# Editing a minibinder against CmpR

An arginine in a loop sits amid helices and short strands on one face of CmpR, an HTH-type transcriptional activator from Planctomycetota. That face is the site of an 85-residue helical minibinder. All structures and outcomes here express a prediction model's judgment of the interface, and none comes from an experiment.

Target sequence: MQLRSLELFCSVAQQRSFSRAAETHAVTQSAVSQAVLHIEEVLGARLVDRSKRPLNLTDAGAVFHQGLRKILGDYRALEQEVRCLGSRLQGRVRVAAIYSVAASYMPEATAAFQQMHPDVEIRIEPATPTRVVELASSGEADFGLISYARGTRAVRSTHWQKEPMRLICAPEHPMATAGDVELNSLNKLPMIGFETSLKVRREIDQFFSHHGVRPNYQFEYDNLDSMIRAIQANQGIGILPEAAVRRETAAGSLRVVACPELSLQRPLGIIRRRSGKLSPAAREFAEMLLGKPIEPPRTASSSANSAAYAKPDAEGKLPRTASNGAAAKAKGNATSQANSNTHSKPKPKSKSVHIPR

Starting binder: SRVRITRRMLDNAQQGVPEDIRNAIRAVREGADDEDLMIVARILILSGPDPDDDSDPEVNALFRELLDALLRTGSPAARRVRRLR

Structure prediction before any mutation:
């Protein structure tokens, strides 16, 4: 079975159309159909149900497609590894990120990385938490960026950073000029909150309960943009990730209220599928975000349980220049040295090289 | 009224929020439709615990209970997760 035929099948599966797959791969629809029929003959199973519009995969087709995305992802990472042995980093890195991370951290991070590595294209896909896990586990994204990351059957996780949660108000709110505010002064003040169903809200409420604070939630929202607008309109104060309000605080439309007792942080992590390696470009981007080497993948027999979510504790700061700040824990899948050592790079880089997908 | 499985419930369940996993179990037991059951199957495939990793025993137990509840439905979604047992 030829690699080309497998790629044609994945294109048919993804686009649910033989003609669109043919266009994508600059071949005839007849060639695509013959490739799929040959695969079906070799496997002894029908993979595509042509009786539906748009066409569907059979159960066998769905299993095969899911497995092939992973296999082809690993193959592309290997090709990238070989190409990078004699040259600088190149290729495409695909990162799935939750919406808040995609909007707040990724523009600066991608710009900095692409300036350093102009032959690398970074593609950021904003998505829900579940979609981020799905993209990372299938290999469609090289890695994912998500809050409250956990190791699962499908992915391993590496701690990225903890972003500080800040008390935020409109510039006309009395607390904007109050100096250092005690946490207990928040009792019964009108607050803008996350919806009770969100994990971040549960963490905030647990923090408040531990400190004897009983907030008065006037409005609740499931997204940061609506919360920011409500706080800007002086409808209440709120607790938000610092990075999410950076533009508004710089512009003066929101104020950070100094509250030394507010130690709450939102953890962010990098997730990736449990098997395979990051490509050299993907690993270098992940290491730039972490500010340290990412652990190499272990063999399947040795790495299954080693990903006890041991991660660096970056105190909510973006690790772009920075620092490996708060805690030196690691897991997720890799030290950086897996194959960043391309033999044609005359770099004495201390952390070296892994090339996965 | 019908019990619906919302995207928010499943995103939170995926992130290991115990109350949302319990709500998903309740929804499955109370007769969620096939579309919602397929969403539950996807969450179990993506976010179910590694059987060799017990780093969060409460969440792991809840996901096992959710799997058992889905399997008892006999639905198309149950067939997708039979291998996770």
């Amino acid at each position: 079975m030829q690699l080309r035929s497998l790629e044609l099948f994945c294109s048919v599966a993804q686009q649910r159309s033989f003609s669109r797959a043919a266009e994508t791969h600059a071949v005839t629809q007849s060639a695509v159909s013959q490739a799929v029929l040959h695969i079906e003959e070799v496997l002894g199973a029908r993979l595509v149900d042509r009786s539906k519009r748009p066409l569907n995969l059979t159960d066998a087709g769905a299993v095969f497609h899911q497995g092939l995305r992973k296999i082809l992802g690993d193959y592309r990472a290997l090709e990238q590894e070989v190409r990078c042995l004699g040259s600088r980093l190149q290729g495409r890195v695909r990162v799935a990120a939750i919406y808040s991370v995609a909007a707040s951290y990724m523009p600066e991070a991608t710009a900095a990385f692409q300036q350093m590595h102009p032959d690398v294209e970074i593609r950021i896909e904003p998505a829900t938490p579940t979609r981020v896990v799905e993209l990372a586990s299938s290999g469609e994204a090289d890695f994912g960026l998500i809050s409250y990351a956990r190791g699962t059957r499908a992915v391993r996780s590496t701690h990225w950073q903890k972003e500080p949660m800040r008390l935020i108000c409109a510039p006309e709110h009395p607390m904007a000029t109050a100096g250092d505010v005690e946490l207990n002064s928040l009792n019964k003040l009108p607050m803008i909150g996350f919806e009770t169903s969100l994990k971040v809200r549960r963490e905030i409420d647990q923090f408040f309960s531990h400190h004897g604070v009983r907030p008065n939630y006037q409005f609740e929202y499931d997204n940061l943009d609506s919360m920011i607008r409500a706080i800007q309109a002086n409808q209440g104060i709120g607790i938000l990730p610092e990075a999410a309000v950076r533009r508004e605080t710089a512009a003066g439309s929101l104020r950070v209220v100094a509250c030394p007792e507010l130690s709450l942080q939102r953890p962010l992590g990098i997730i990736r599928r449990r098997s395979g390696k990051l490509s050299p470009a993907a690993r270098e981007f992940a290491e730039m975000l972490l500010g340290k080497p990412i652990e190499p993948p272990r063999t399947a027999s040795s790495s299954a349980n080693s990903a006890a979510y041991a991660k660096p504790d970056a105190e909510g700061k973006l690790p772009r220049t920075a620092s490996n700040g708060a805690a030196a824990k690691a897991k997720g899948n890799a030290t950086s040295q897996a194959n960043s050592n391309t033999h044609s790079k005359p770099k004495p880089k201390s952390k070296s090289v892994h090339i996965p997908r | 009224s019908r019990v619906r499985i919302t995207r928010r419930m499943l995103d939170n369940a995926q992130q290991g929020v115990p109350e949302d996993i319990r709500n998903a179990i309740r929804a499955v037991r109370e007769g969620a439709d096939d579309e919602d059951l397929m969403i539950v199957a996807r969450i179990l495939i993506l976010s179910g615990p590694d059987p060799d990793d017990d780093s969060d025993p409460e969440v792991n137990a809840l996901f096992r209970e959710l799997l058992d509840a889905l399997l008892r439905t006999g639905s198309p979604a149950a067939r997708r997760v039979r291998r996770l047992r």

The loop arginine is the target's R150. Every edit is in the binder, and residues numbered above 85 belong to the target. Each mutant is made from, and compared with, the best design so far, called the current lead.

Mutant 1 is L46E/D50N. L46, in helix 3, rests against E134 and hydrogen-bonds through its backbone to T152, while loop residue D50 grazes T152, R153 and R274. Computed binding goes down, and the model cannot place the binder reliably. A glutamate beside E134 may be repelled, although the two edits cannot be separated.

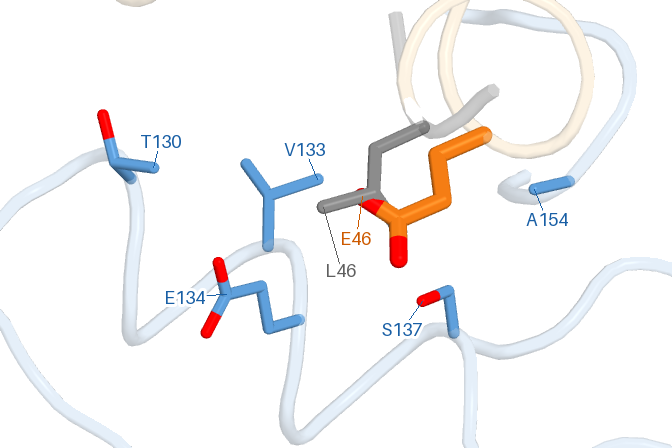
L46E near target T130, V133 and E134, with the old side chain gray, the new one orange and target residues blue. Throughout, dashed lines are the polar contacts of just the one model drawn; the description keeps to bonds found in a majority of the models.

Mutant 2 is D11S/Q14L, both in helix 1. D11 hydrogen-bonds to T130, and Q14 lies against T130 and V133, its backbone bonded to R150. Computed binding holds about level, so the current lead stays. In a shifted pose, L14 keeps the glutamine's contacts and binder L10 meets T130, but S11 loses its hydrogen bond. A gain and a loss may cancel.

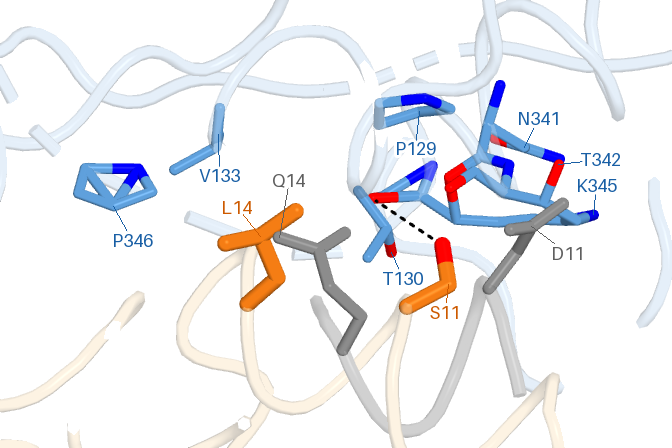
Q14L and D11S near target P129, T130 and V133.

Mutant 3, Q14M/S47A, replaces the same glutamine and a helix 3 serine whose backbone also bonds to R150. By the model it is more likely to bind, and it becomes the current lead. Both backbone bonds survive as the pose shifts. M14 and L10 rest on T130, and binder Q15 adds a hydrogen bond to S147. Less polar side chains may be easier to bury here, but neither edit can take sole credit.

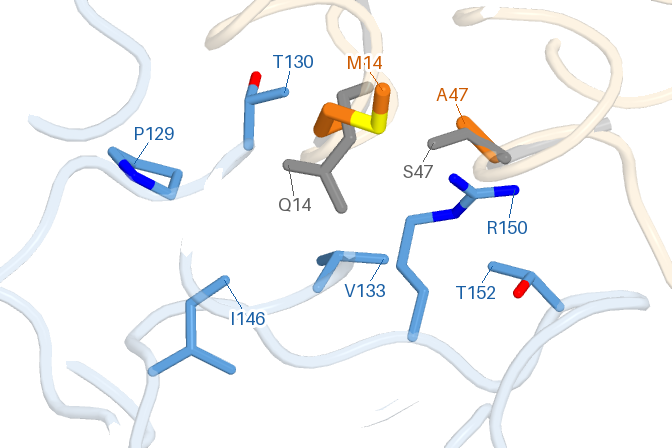
Q14M and S47A near target T130, V133, R150 and T152.

Mutant 4 is D50Q/D53W/F63T. D50 now forms a salt bridge with R274, loop residue D53 has no lasting target contact, and F63 in helix 4 skims R150. Computed binding goes down sharply, and no dependable pose emerges. Losing the salt bridge could contribute, as could a disturbed binder fold.

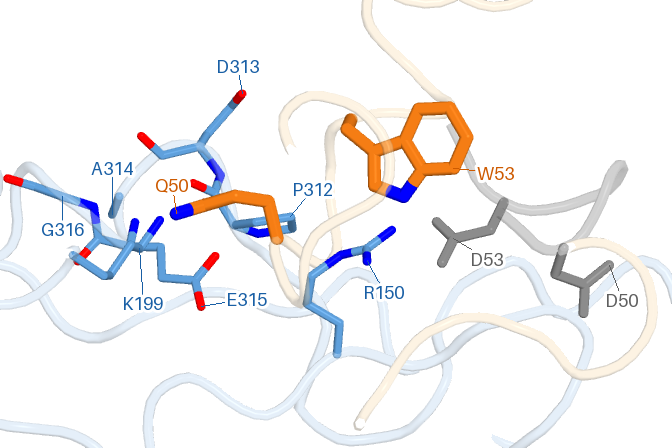
D50Q and D53W laid onto the earlier pose, with target R150 and K199.

Mutant 5 is D11H/P51S/D54N. D11 touches P129 and hydrogen-bonds to T130, including its backbone. In the loop, P51 leans on R153 and D54 makes no regular contact. The mutant is much less likely to bind, by the model, which finds no convincing placement. Histidine may fit poorly where a small carboxylate accepts hydrogen bonds, and removing proline may loosen the loop.

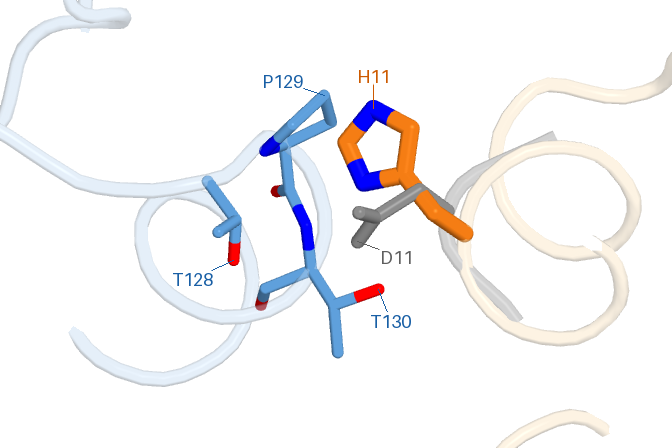
D11H laid onto the earlier pose, beside target T128, P129 and T130.

Mutant 6 is G16V/D52A/L84K. Loop residue G16 brushes R150 and K199, D52 stays clear of the target, and L84 in helix 5 lies against R153. Computed binding goes down. V16 and A52 make no lasting contact, and K84 only grazes the target's Q66, perhaps repelled by R153. The binder moves, gaining contacts at T130 through L10 and A13 but losing some of D11's, along with the salt bridge from its R8 to D222.

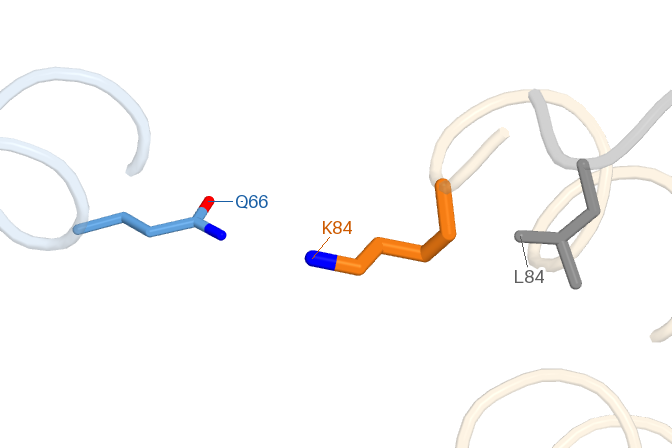
L84K near target Q66, with the old binder laid onto the new pose.

Mutant 7 is Q15F/P51D. Q15, in helix 1, touches P129 and hydrogen-bonds to S147, while P51 meets R153. Computed binding goes down steeply, leaving the pose uncertain. Phenylalanine gives up side-chain hydrogen bonding and aspartate gives up proline's rigidity, so this pair alone cannot show which matters.

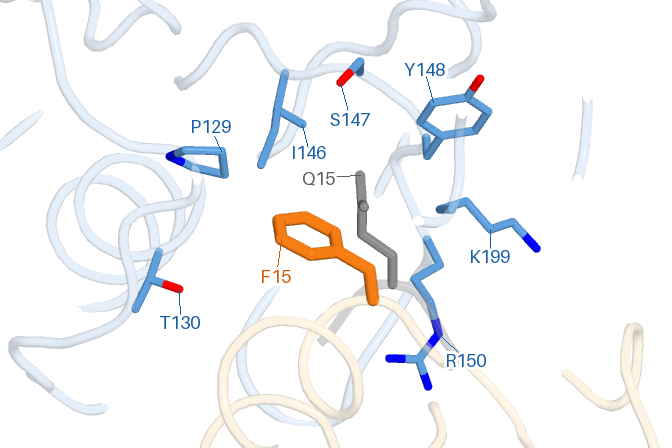
Q15F among target P129, I146, S147, Y148 and K199.

Mutant 8 is R8V/R42N. R8, in helix 1, touches S197 and forms salt bridges with E195 and D222, and R42 in helix 3 pairs with E134. The model rates it about as likely to bind as the current lead, which stays. V8 still touches S197, N42 hardly reaches E134, and M14 gains contact with V133. The lost salt bridges apparently add little, perhaps because water competes for them.

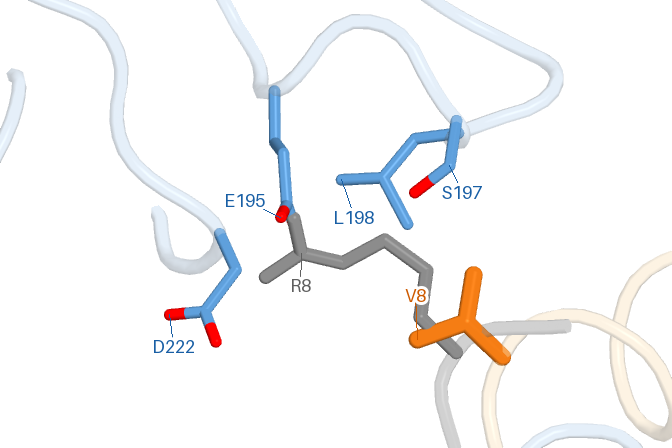
R8V near target E195, S197, L198 and D222.

Mutant 9, E19Q, neutralizes a helix 2 glutamate that forms a salt bridge with R202. Computed binding is essentially unchanged, and the edit is not kept. Q19 loses touch with the target, and Q15 drops one hydrogen bond to S147. This charge pair also seems dispensable.

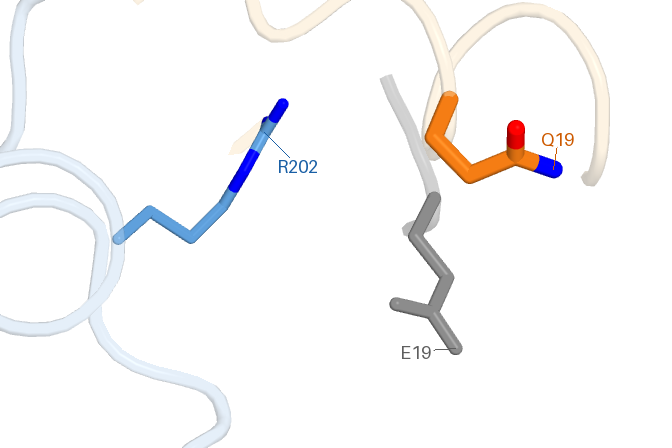
E19Q beside target R202.

Mutant 10, G48M, changes a loop glycine that shares a backbone-to-backbone hydrogen bond with R153. Computed binding goes up, making this the current lead. M48 keeps the bond and also lies against R153, although L84 leaves that residue as the pose shifts. Methionine probably suits the hydrocarbon portion of the arginine side chain.

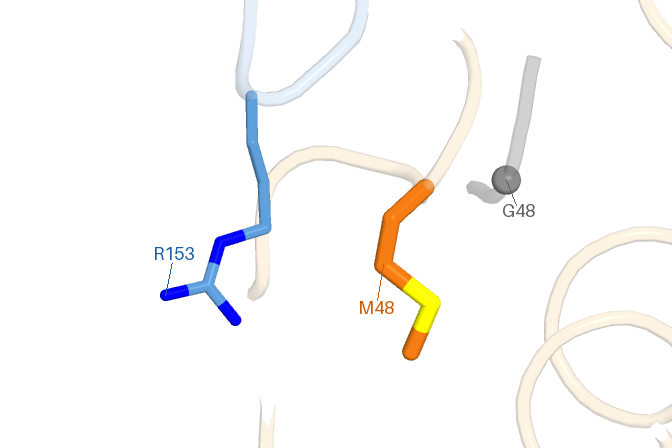
G48M beside target R153.

Mutant 11 is M48S/S55E, changing that methionine and a loop serine with no regular target contact. By the model, it is less likely to bind. The pose shifts, yet S48 retains both kinds of contact with R153 and E55 touches nothing consistently. The contacts do not explain the decline, though serine does offer less nonpolar surface.

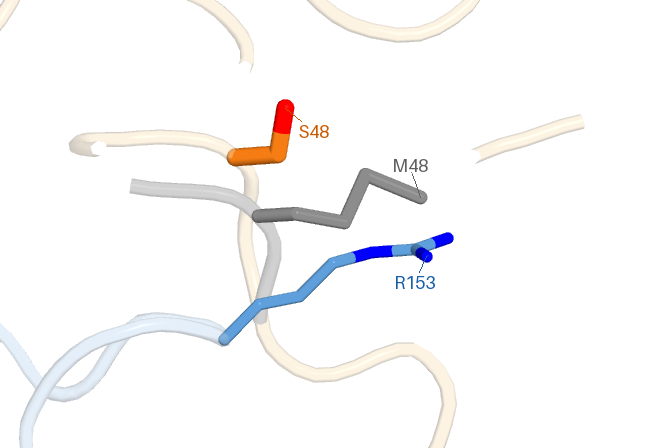
M48S beside target R153.

Mutant 12, F63M, replaces the helix 4 ring that skims R150. Computed binding goes down. M63 has no lasting target contact, and the binder moves. So light a contact seems insufficient to explain the loss, and the ring may instead support the binder's own shape.

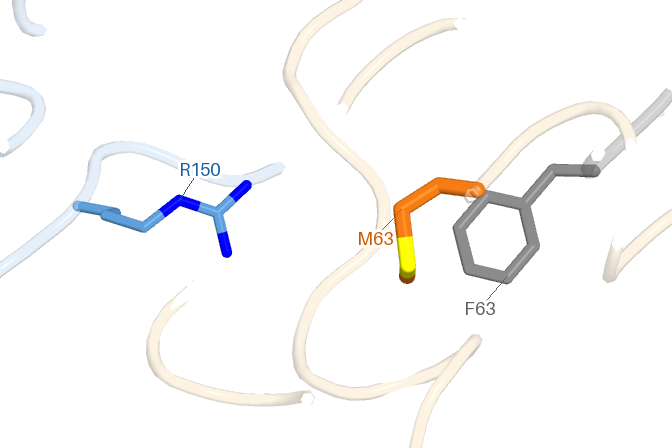
F63M near target R150.

Mutant 13 is Q15F/D36E/I43M. Q15 touches P129 and bonds to the S147 backbone, whereas D36 and I43 in helix 3 have no steady partner on the target. This mutant is far more likely to bind, by the model, and becomes the current lead. F15 nestles among P129, I146, S147, Y148 and K199, and the shifted pose adds backbone bonds from D11 to T130 and from A13 to R150. E36 and M43 stay off the target, so the ring filling a pocket is the likeliest cause, though it is not isolated. This casts suspicion on P51D in mutant 7, which was, however, made from a different lead.

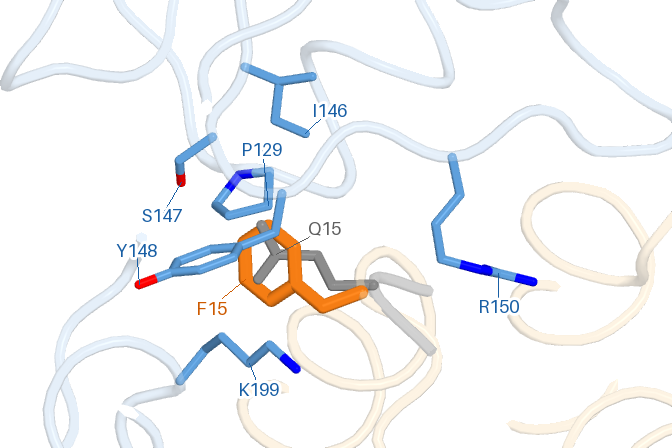
Q15F surrounded by target P129, I146, S147, Y148, R150 and K199.

Mutant 14 is A13L/E19D/P51L. The backbone of A13 in helix 1 bonds to R150, E19 now only grazes R202, and P51 rests on R153. Computed binding goes down a long way. L13 and L51 just brush their arginines, D19 loses contact, and L10 and D11 give up contacts around P129 and T130. Either leucine could be unseating the binder.

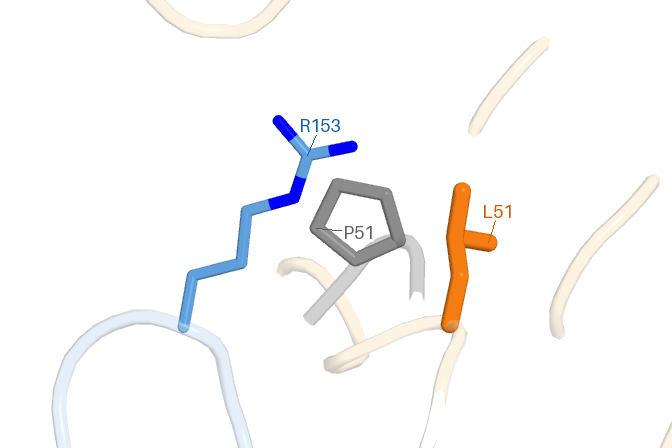
P51L beside target R153.

Mutant 15 is R8Q/A47V. R8 lies along S197 and L198, and the A47 backbone bonds to R150. The model finds it much less likely to bind. Q8 keeps only S197, V47 loses the backbone bond, and L10 and D11 again lose contacts as the pose shifts. Since R8 was replaced without clear cost in mutant 8, crowding by the branched valine is the stronger suspect.

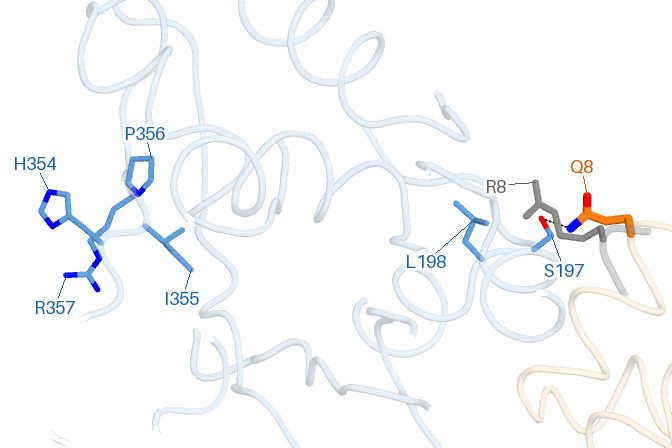
R8Q near target S197 and L198.

Mutant 16, M14Q, restores the original glutamine where methionine covers P129, T130 and V133 and bonds through its backbone to R150. Computed binding goes down sharply. Q14 keeps that bond and adds one to T130, but leaves P129 and V133, while L10 and D11 lose contacts in the shifted pose. This lone edit suggests that nonpolar coverage is worth more here than an extra hydrogen bond.

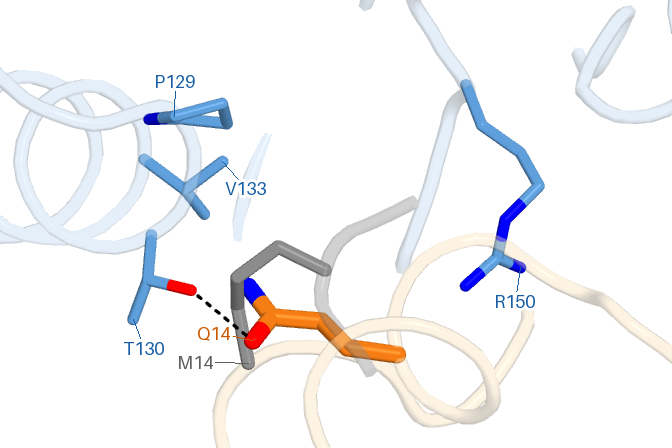
M14Q near target P129, T130, V133 and R150.

The best design is mutant 13, which carries Q14M/Q15F/D36E/I43M/S47A/G48M. Its interface is predicted with confidence, and by the model it is far more likely to bind than the starting binder.

Final binder: SRVRITRRMLDNAMFGVPEDIRNAIRAVREGADDEELMIVARMLILAMPDPDDDSDPEVNALFRELLDALLRTGSPAARRVRRLR

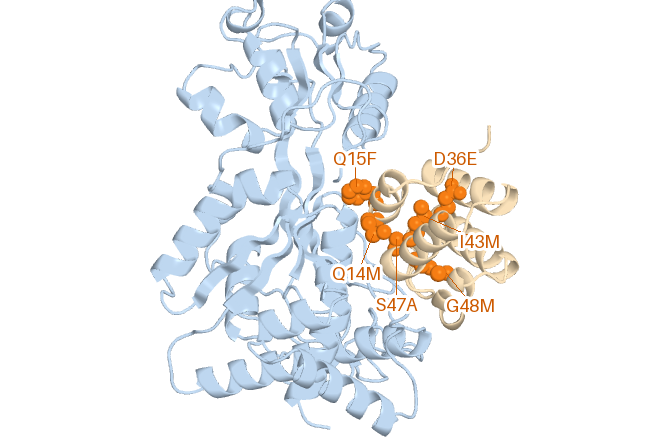
The final complex, with the target pale blue, the binder pale orange and side chains that differ from the start as orange spheres.

The predictions favor a binder that anchors helix 1 with nonpolar side chains: methionine at 14 over the target's P129, T130 and V133, and probably phenylalanine at 15 in the pocket by I146 and Y148. Aspartate at 11 supplies hydrogen bonds to T130. Along the target's loop, small residues at 13 and 47 appear to let the backbone reach R150, while methionine at 48 and proline at 51 lie against R153. Binder F63 is worth keeping, as, more tentatively, are L46 and the acidic D50, whereas salt bridges from 8, 19 and 42 seem optional. The predictions argue against glutamine at 14 and, on the weaker evidence of combined edits, against bulk at 13 or 47, an acid at 46 and any replacement of proline at 51.